The target was an RNase H type-1 domain-containing protein from the Microgenomates group, possibly one domain of it: MKLSIFCDGGARGNPGPAATGFVVKDHTGHILHQHSEAIGTATNNVAEYRAVLSALQWLIPQLDARRYQLDAVNFFLDSALVVNQLNGRFKIKSAHLRDLIVQVKILESKVTAPITYTAIPRTQNSQADSLVNQALDSSFL

The starting binder was a nanobody: QVQLVESGGGLVQAGGSLRLSCAASGFTNPPNSIAWYRQAPGKEREWVAAITIGWGFTKYADSVKGRFTISRDNAKNTVYLQMNSLKPEDTAVYYCYVATLEEYWGQGTQVTVSA

A model of the two together, with the target as the first chain:
């Protein structure tokens, strides 16, 4: 089985109130899981990384419980900067972002399938974007 | 046109070695990750190894750890799979794979390991 995971993170202000969202789909595009979470004050880039961490933290218990037999895990984000950093094409100057990518790589090592990161247009990430906005809207009520 | 072309397959005795190549061309952006899969007769396709392009990190299925090595020549957009200590159970068609929003598979190269 191949999983497609659409991640988004964002803040209202940079930094500002921030949230994460992710949507897990099978190869036919059916939604298997979705999650959103307010994460307090953060930058947009921190929220993007935290969305990937949140998805990996969800995924690992699913593999331990043998819920999924995986051939691949394909991540999609609408931030080309974050994707290029996750793939090691861009240097990461922020100490905080370097700490987050170390955490991502540690969690990746626990997944016994290939993991990819692909940048996509925001219009193709609308479900994850809606989850972020939902979490931000709920936090202000 | 996106193409993934495998080569280097063949017949080898158990305990022998082969080196597979996967040449990637026609991608608008260079692939971020390239993986090898294999399919034995009557079996489902299974993952073997992967490499991330920027980090150079490698990942292997448990069945091949310590025997197979994946590497990349970034200048040639080519990924290699060095297969050592080959076993009859490694007999399969080997495919290279790239995922974006679309999935791309090579044509496959046959590896046959005789007892």
């Amino acid at each position: 089985m191949k999983l497609s995971i659409f991640c988004d993170g964002g803040a209202r202000g940079n930094p500002g109130p921030a949230a994460t969202g992710f949507v897990v789909k099978d190869h036919t595009g059916h939604i298997l899981h979705q999650h959103s979470e307010a994460i307090g004050t953060a930058t947009n880039n921190v929220a993007e990384y935290r969305a990937v961490l949140s998805a990996l933290q969800w995924l690992i218990p699913q593999l331990d419980a043998r819920r999924y037999q995986l051939d691949a895990v394909n991540f999609f984000l609408d931030s080309a900067l974050v994707v290029n950093q996750l793939n090691g094409r861009f240097k990461i100057k922020s100490a905080h972002l370097r700490d987050l990518i170390v955490q991502v790589k540690i969690l990746e090592s626990k997944v016994t399938a290939p993991i990819t990161y692909t940048a996509i247009p925001r219009t193709q990430n609308s479900q994850a974007d809606s989850l972020v906005n939902q979490a931000l809207d709920s936090s202000f009520l | 046109q996106v193409q993934l072309v495998e080569s280097g397959g063949g017949l080898v005795q158990a305990g022998g070695s082969l080196r597979l190549s996967c040449a990637a061309s026609g991608f608008t952006n260079p692939p971020n990750s390239i993986a090898w899969y294999r399919q034995a007769p009557g079996k489902e396709r299974e993952w073997v190894a992967a490499i991330t392009i920027g980090w150079g990190f490698t990942k292997y299925a448990d069945s091949v750890k310590g025997r197979f090595t994946i590497s990349r020549d970034n200048a040639k957009n080519t990924v290699y799979l060095q297969m050592n200590s080959l076993k009859p159970e490694d007999t399969a068609v080997y495919y290279c794979y790239v995922a974006t929003l679309e999935e791309y598979w090579g044509q496959g190269t046959q590896v046959t390991v005789s007892a």

Numbering is sequential along each chain, not by an antibody scheme. The site took in the target's helical residues 85–87 and 101–109, the loop at Gly88 and Arg89, the stretch from Val111 to Thr118, and nearby Lys2, Asp71 and Phe76. CDR1 lay against Arg89, CDR2 against the helices, and CDR3 and the framework along the strands and their loops. All structures and binding effects here came from computation, not experiment.

## Mutant 1: Asn32→Glu + Trp55→Gln

In CDR1, Asn32 packed against the target's Asn87 and hydrogen-bonded to Arg89 and the Tyr117 backbone. Trp55, in CDR2, lay on target residues 86–88, Ile101 and Lys105. The model found the mutant much less likely to bind and could not place it confidently. Losing the broad indole was plausibly costly, but the two mutations could not be separated.

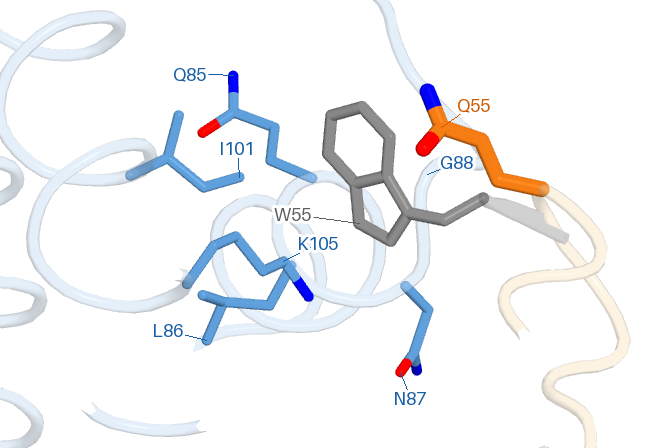
Trp55→Gln near Leu86, Asn87, Ile101 and Lys105, with the old side chain gray, the new one orange and target residues blue. Throughout, dashed lines are the polar contacts of just the one model drawn; some don't hold up in repeat predictions, and the text doesn't count them.

## Mutant 2: Pro30→Arg

Pro30 of CDR1 only grazed the target's Arg89. Predicted binding became far less likely, and no reliable pose emerged. Arginine may have repelled Arg89, or the loop may have needed proline's rigidity.

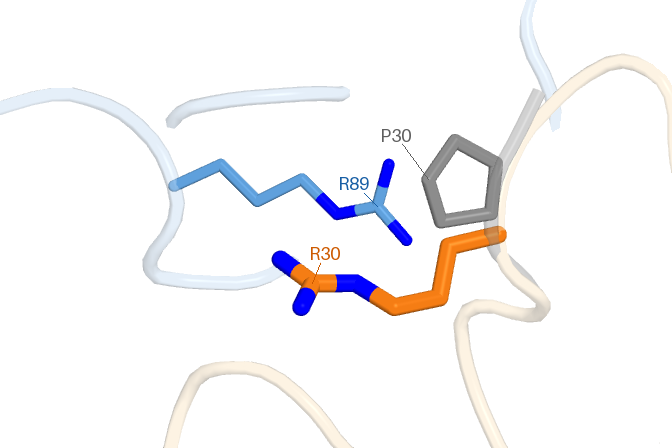
Pro30→Arg beside the target's Arg89.

## Mutant 3: Ser33→Gln

Ser33, also in CDR1, hardly reached the target's Ile115 and Thr116. By the model, this mutant was more likely to bind, and it became the parent. Gln33 packed against Thr116, its extra length presumably bridging a gap to the strand. Elsewhere, the binder's Leu101 gained contact with Thr118, while Asn32 lost its bond to Tyr117.

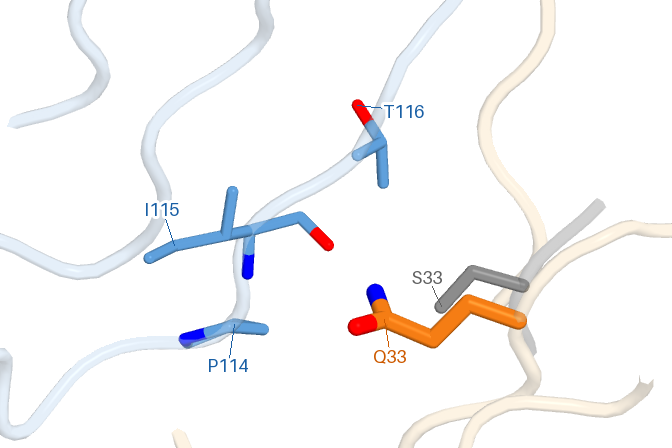
Ser33→Gln with the target's Pro114, Ile115 and Thr116.

## Mutant 4: Leu101→Val

Leu101 in CDR3 rested on the target's Phe76 and Thr118. Valine made binding much less likely in the model. It only skimmed Phe76 and residues 118–120, although the binder's Lys59 gained a bond to the Ala113 backbone. Lost packing may have contributed in this parent, but need not have been the whole cause.

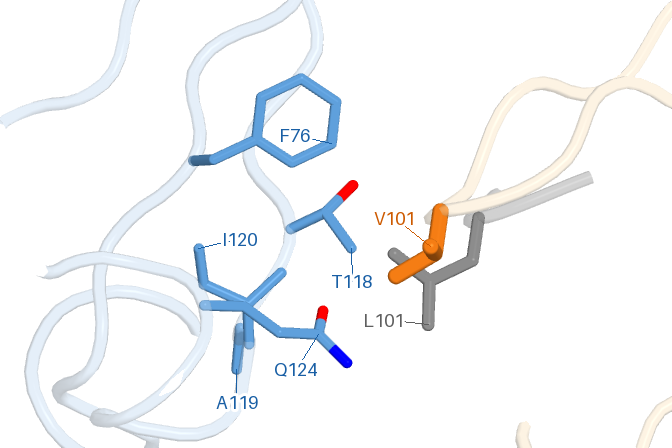
Leu101→Val near the target's Phe76, Thr118 and Ile120.

## Mutant 5: Thr100→Asp

Thr100 of CDR3 lightly touched the target's Thr118. The mutant was predicted to be more likely to bind and was carried forward. Asp100 made the same faint contact, and the binder's Leu101 came off Phe76, so the contacts did not explain the gain.

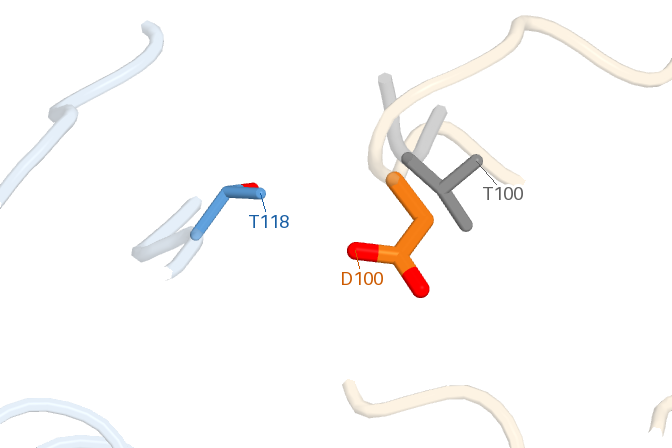
Thr100→Asp beside the target's Thr118.

## Mutant 6: Gly54→Arg

In the parent, Gly54 of CDR2 brushed the target's Asn87 and Gly88. The modelled likelihood of binding fell sharply, with no convincing pose. A positive charge so near the target's Arg89 was a plausible cause.

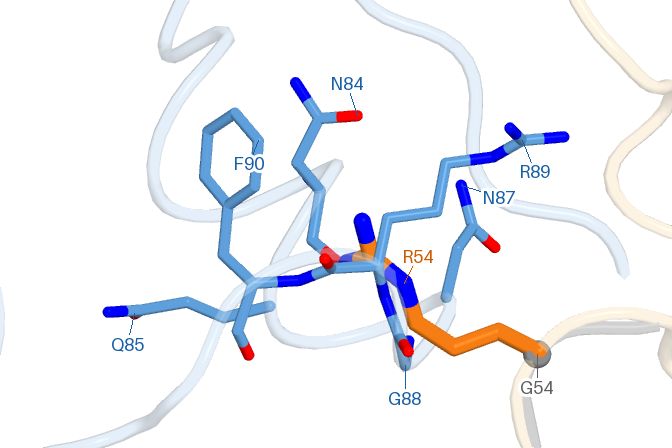
Gly54→Arg, laid onto the parent's pose, near the target's Asn87, Gly88 and Arg89.

## Mutant 7: Pro30→Ile + Leu101→Ile

Pro30 now hydrogen-bonded to the target's Arg89 through its backbone, and Leu101 lay against Thr118. Together the mutations left the nanobody far less likely to bind, by the model. Ile30 kept the backbone bond, while the binder's Ile101 made no lasting contact. This mutant alone could not show which was responsible.

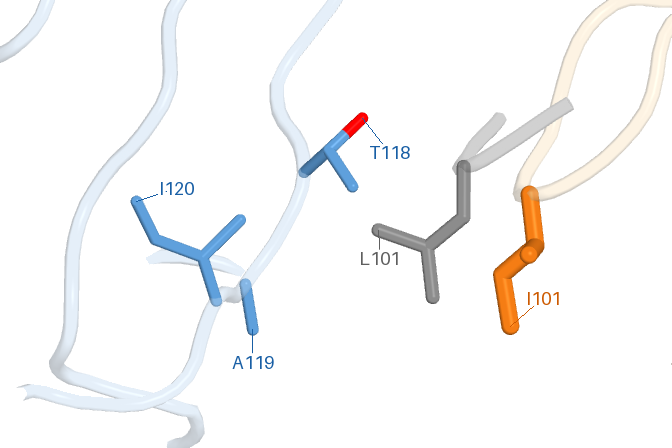
Leu101→Ile near the target's Thr118, Ala119 and Ile120.

## Mutant 8: Lys59→Ile

Lys59 in CDR2 hydrogen-bonded to the backbone of the target's Glu108 and Val111. The model judged binding much less likely and settled on no clear pose. Carbonyls exposed at the end of a helix suit a lysine amine, and isoleucine had no such donor, which probably explained the loss.

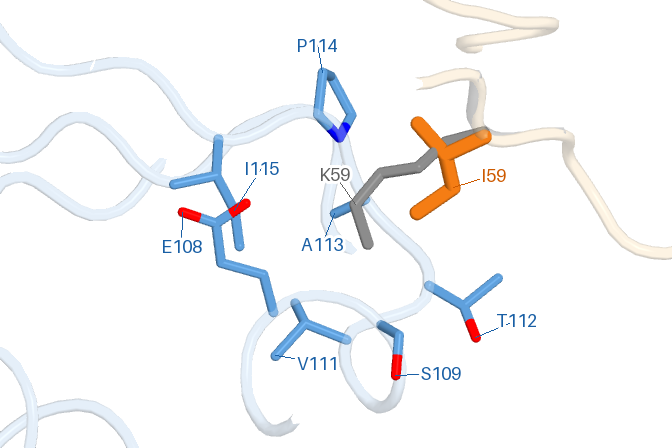
Lys59→Ile, laid onto the parent's pose, near the target's Glu108 and Val111.

## Mutant 9: Pro31→Thr + Phe57→Ile

The backbone of Pro31 in CDR1 bonded to the target's Arg89, and Phe57 in CDR2 packed against Lys105. This pair was less likely to bind, according to the model. Thr31 kept the bond and the binder's Pro30 gained packing on Arg89, but Ile57 scarcely reached Lys105. An aromatic face may suit that lysine better, though neither mutation was tried alone.

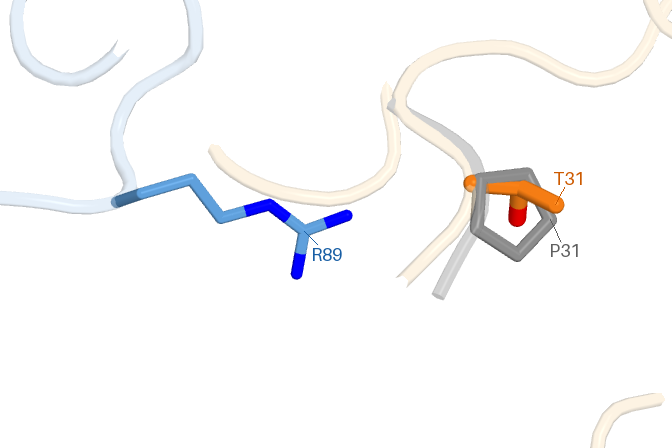
Pro31→Thr beside the target's Arg89.

## Mutant 10: Asp100→Glu

Asp100 had only marginal contact with the target's Thr118. In the model, the mutant was about as likely to bind as the parent, which was retained. Glu100 touched Thr118 just as lightly, suggesting that the acid's length mattered little.

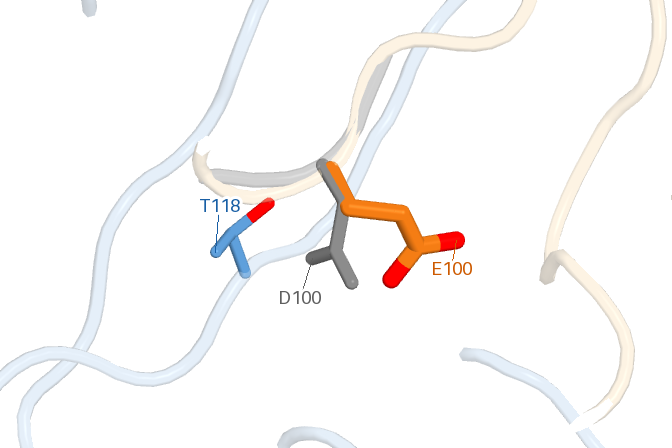
Asp100→Glu beside the target's Thr118.

## Mutant 11: Tyr97→Gln

Tyr97, at the base of CDR3, hydrogen-bonded to the target's Lys2. Binding came out more likely in the model, making this the new parent. Gln97 had no persistent target contact, so the bond appeared dispensable, and the reason for the gain remained unclear.

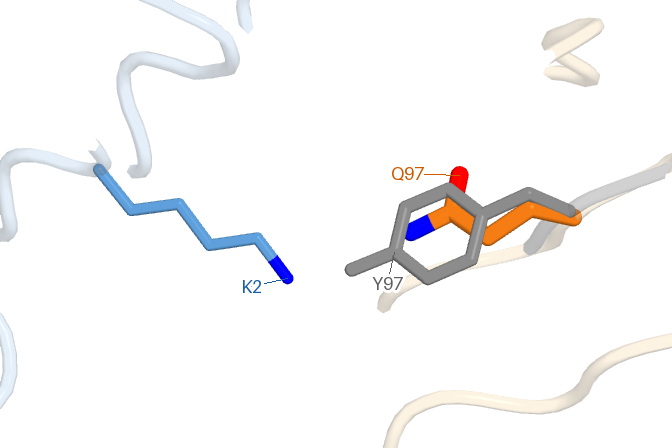
Tyr97→Gln near the target's Lys2.

## Mutant 12: Asn32→Val

Asn32 still packed against the target's Asn87 and hydrogen-bonded to Arg89. With valine there, predicted binding was much less likely. Val32 touched both residues but lost the hydrogen bond, and a new bond from the binder's Lys59 to the Ala113 backbone did not compensate. The position seemed to need asparagine's compact polar amide.

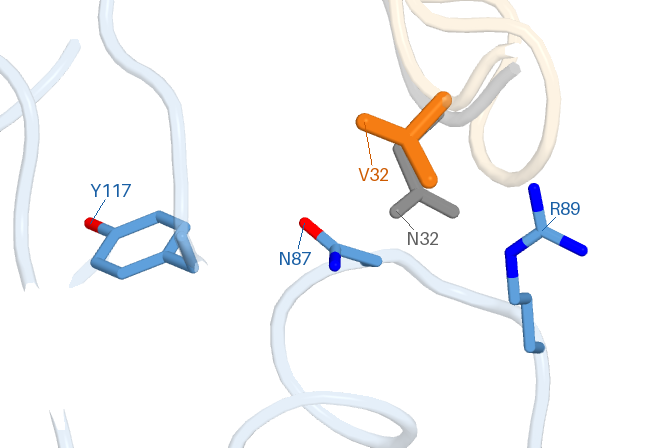
Asn32→Val with the target's Asn87, Arg89 and Tyr117.

## Mutant 13: Leu101→Ile

Leu101 remained packed against the target's Thr118. The model saw essentially no change in the likelihood of binding, and leucine stayed. Isoleucine merely brushed target residues 118–120, while the binder's Tyr37 gained packing on Asp71. Close packing at 101 thus seemed unnecessary here. This pointed to Pro30→Ile as the problem in mutant 7, although the parent had since changed.

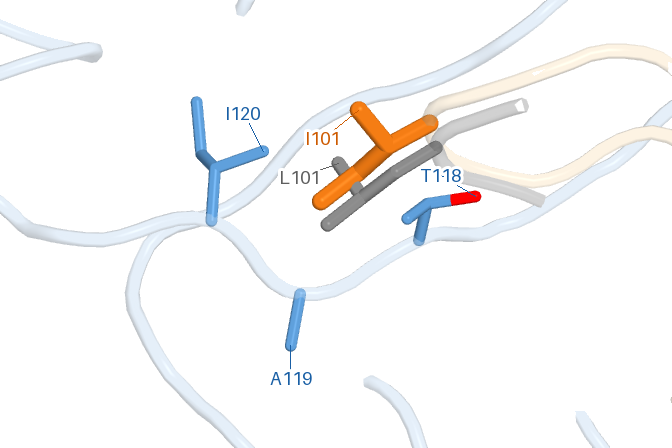
Leu101→Ile alongside the target's Thr118, Ala119 and Ile120.

## Mutant 14: Leu101→Met

The same leucine on the target's Thr118 was next replaced by a longer, unbranched side chain. Predicted binding was about as likely as before, so the parent stood. Met101 reached both Thr118 and Ile120, but the extra hydrophobic contact brought no evident benefit.

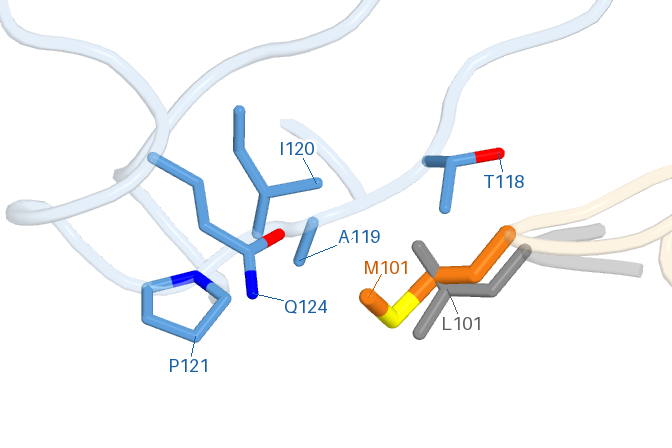
Leu101→Met near the target's Thr118, Ile120 and Pro121.

## Mutant 15: Ala50→Val + Gly54→Val

In this parent's CDR2, Ala50 just touched the target's Pro114, and Gly54 grazed Asn87 and Gly88. The double mutant was far less likely to bind, by the model. Val50 packed against Pro114, Val54 against Gly88 and Arg89, and the binder's Lys59 again bonded to the Ala113 backbone. Added contacts could not account for the loss; either β-branched residue may have strained CDR2.

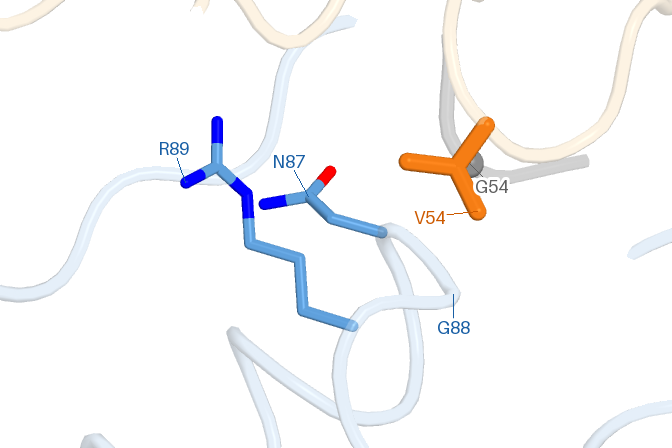
Gly54→Val near the target's Asn87, Gly88 and Arg89.

## Mutant 16: Gly54→Met + Leu101→Gly

Gly54 sat at the edge of the target's Asn87 and Gly88, and Leu101 lay on Thr118. The model rated this mutant more likely to bind, and both mutations were kept. Met54 packed across Asn87, Gly88 and Arg89, perhaps fitting because it was flexible and uncharged. Gly101 hydrogen-bonded to Thr118 through its backbone. Either or both could have produced the gain.

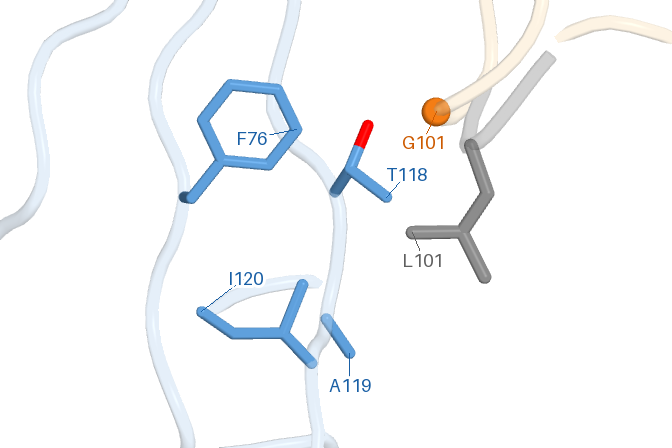
Leu101→Gly near the target's Phe76, Thr118 and Ile120.

## Mutant 17: Gln33→Met

By now Gln33 packed against the target's Pro114 and hydrogen-bonded to the Ile115 backbone. Methionine made modelled binding much less likely, and no dependable pose was found. It had similar reach but no amide, suggesting that the strand's edge needed a hydrogen-bonding partner as well as length.

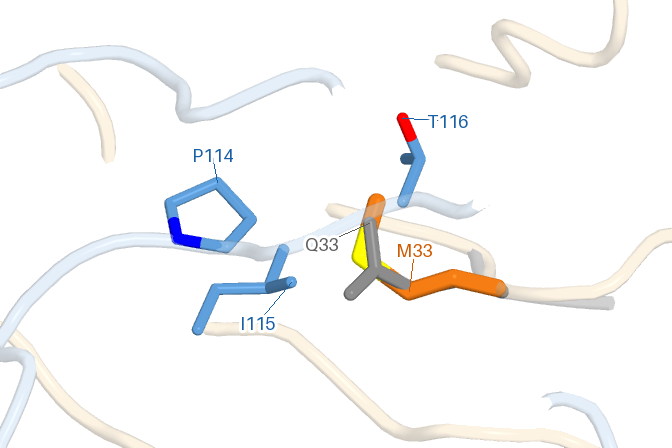
Gln33→Met, laid onto the parent's pose, near the target's Pro114, Ile115 and Thr116.

## The resulting design

The best design was mutant 16, carrying Ser33→Gln + Gly54→Met + Tyr97→Gln + Thr100→Asp + Leu101→Gly. The model found it far more likely to bind than the starting nanobody and was confident of its interface.

Its sequence was: QVQLVESGGGLVQAGGSLRLSCAASGFTNPPNQIAWYRQAPGKEREWVAAITIMWGFTKYADSVKGRFTISRDNAKNTVYLQMNSLKPEDTAVYYCQVADGEEYWGQGTQVTVSA

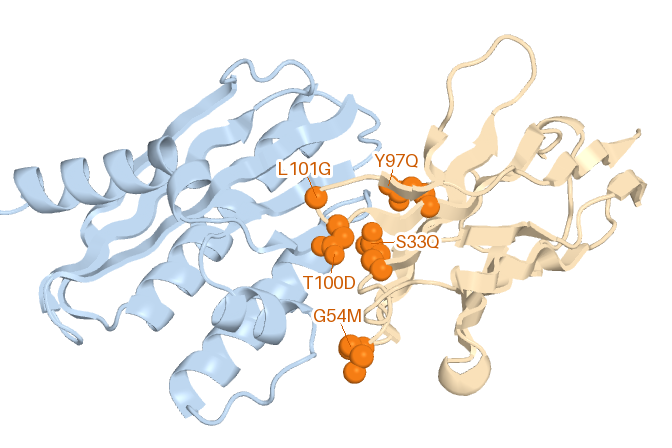
The whole final complex, with the target pale blue, the binder pale orange and side chains that differ from the start as orange spheres.

## What this target wants

The predictions favored well-placed polar side chains: the binder's Asn32 at the target's Arg89, Gln33 at the Ile115 backbone, and Lys59 at the Glu108 and Val111 backbone. Hydrophobic replacement of any of these made predicted binding much less likely.

The binder's Trp55 and Phe57 supplied aromatic packing around the target's Lys105, and Met54 covered residues 87–89, though each was tested only in a pair. In the framework, which was never varied, Trp47 covered target residues 112–114 and Tyr37 bonded to the Asp71 backbone.

In CDR3, the model preferred an acid at 100 to threonine and glutamine at 97 to tyrosine, while Glu103 formed a salt bridge with the target's Lys2. Position 101 accommodated leucine, isoleucine, methionine and, alongside Met54, glycine, but valine fared poorly in an early parent.

The predictions argued against arginine at binder positions 30 or 54, near the target's Arg89, against giving up Pro30, and against valines at 50 and 54 together. Extra packing alone was no reliable guide to predicted binding.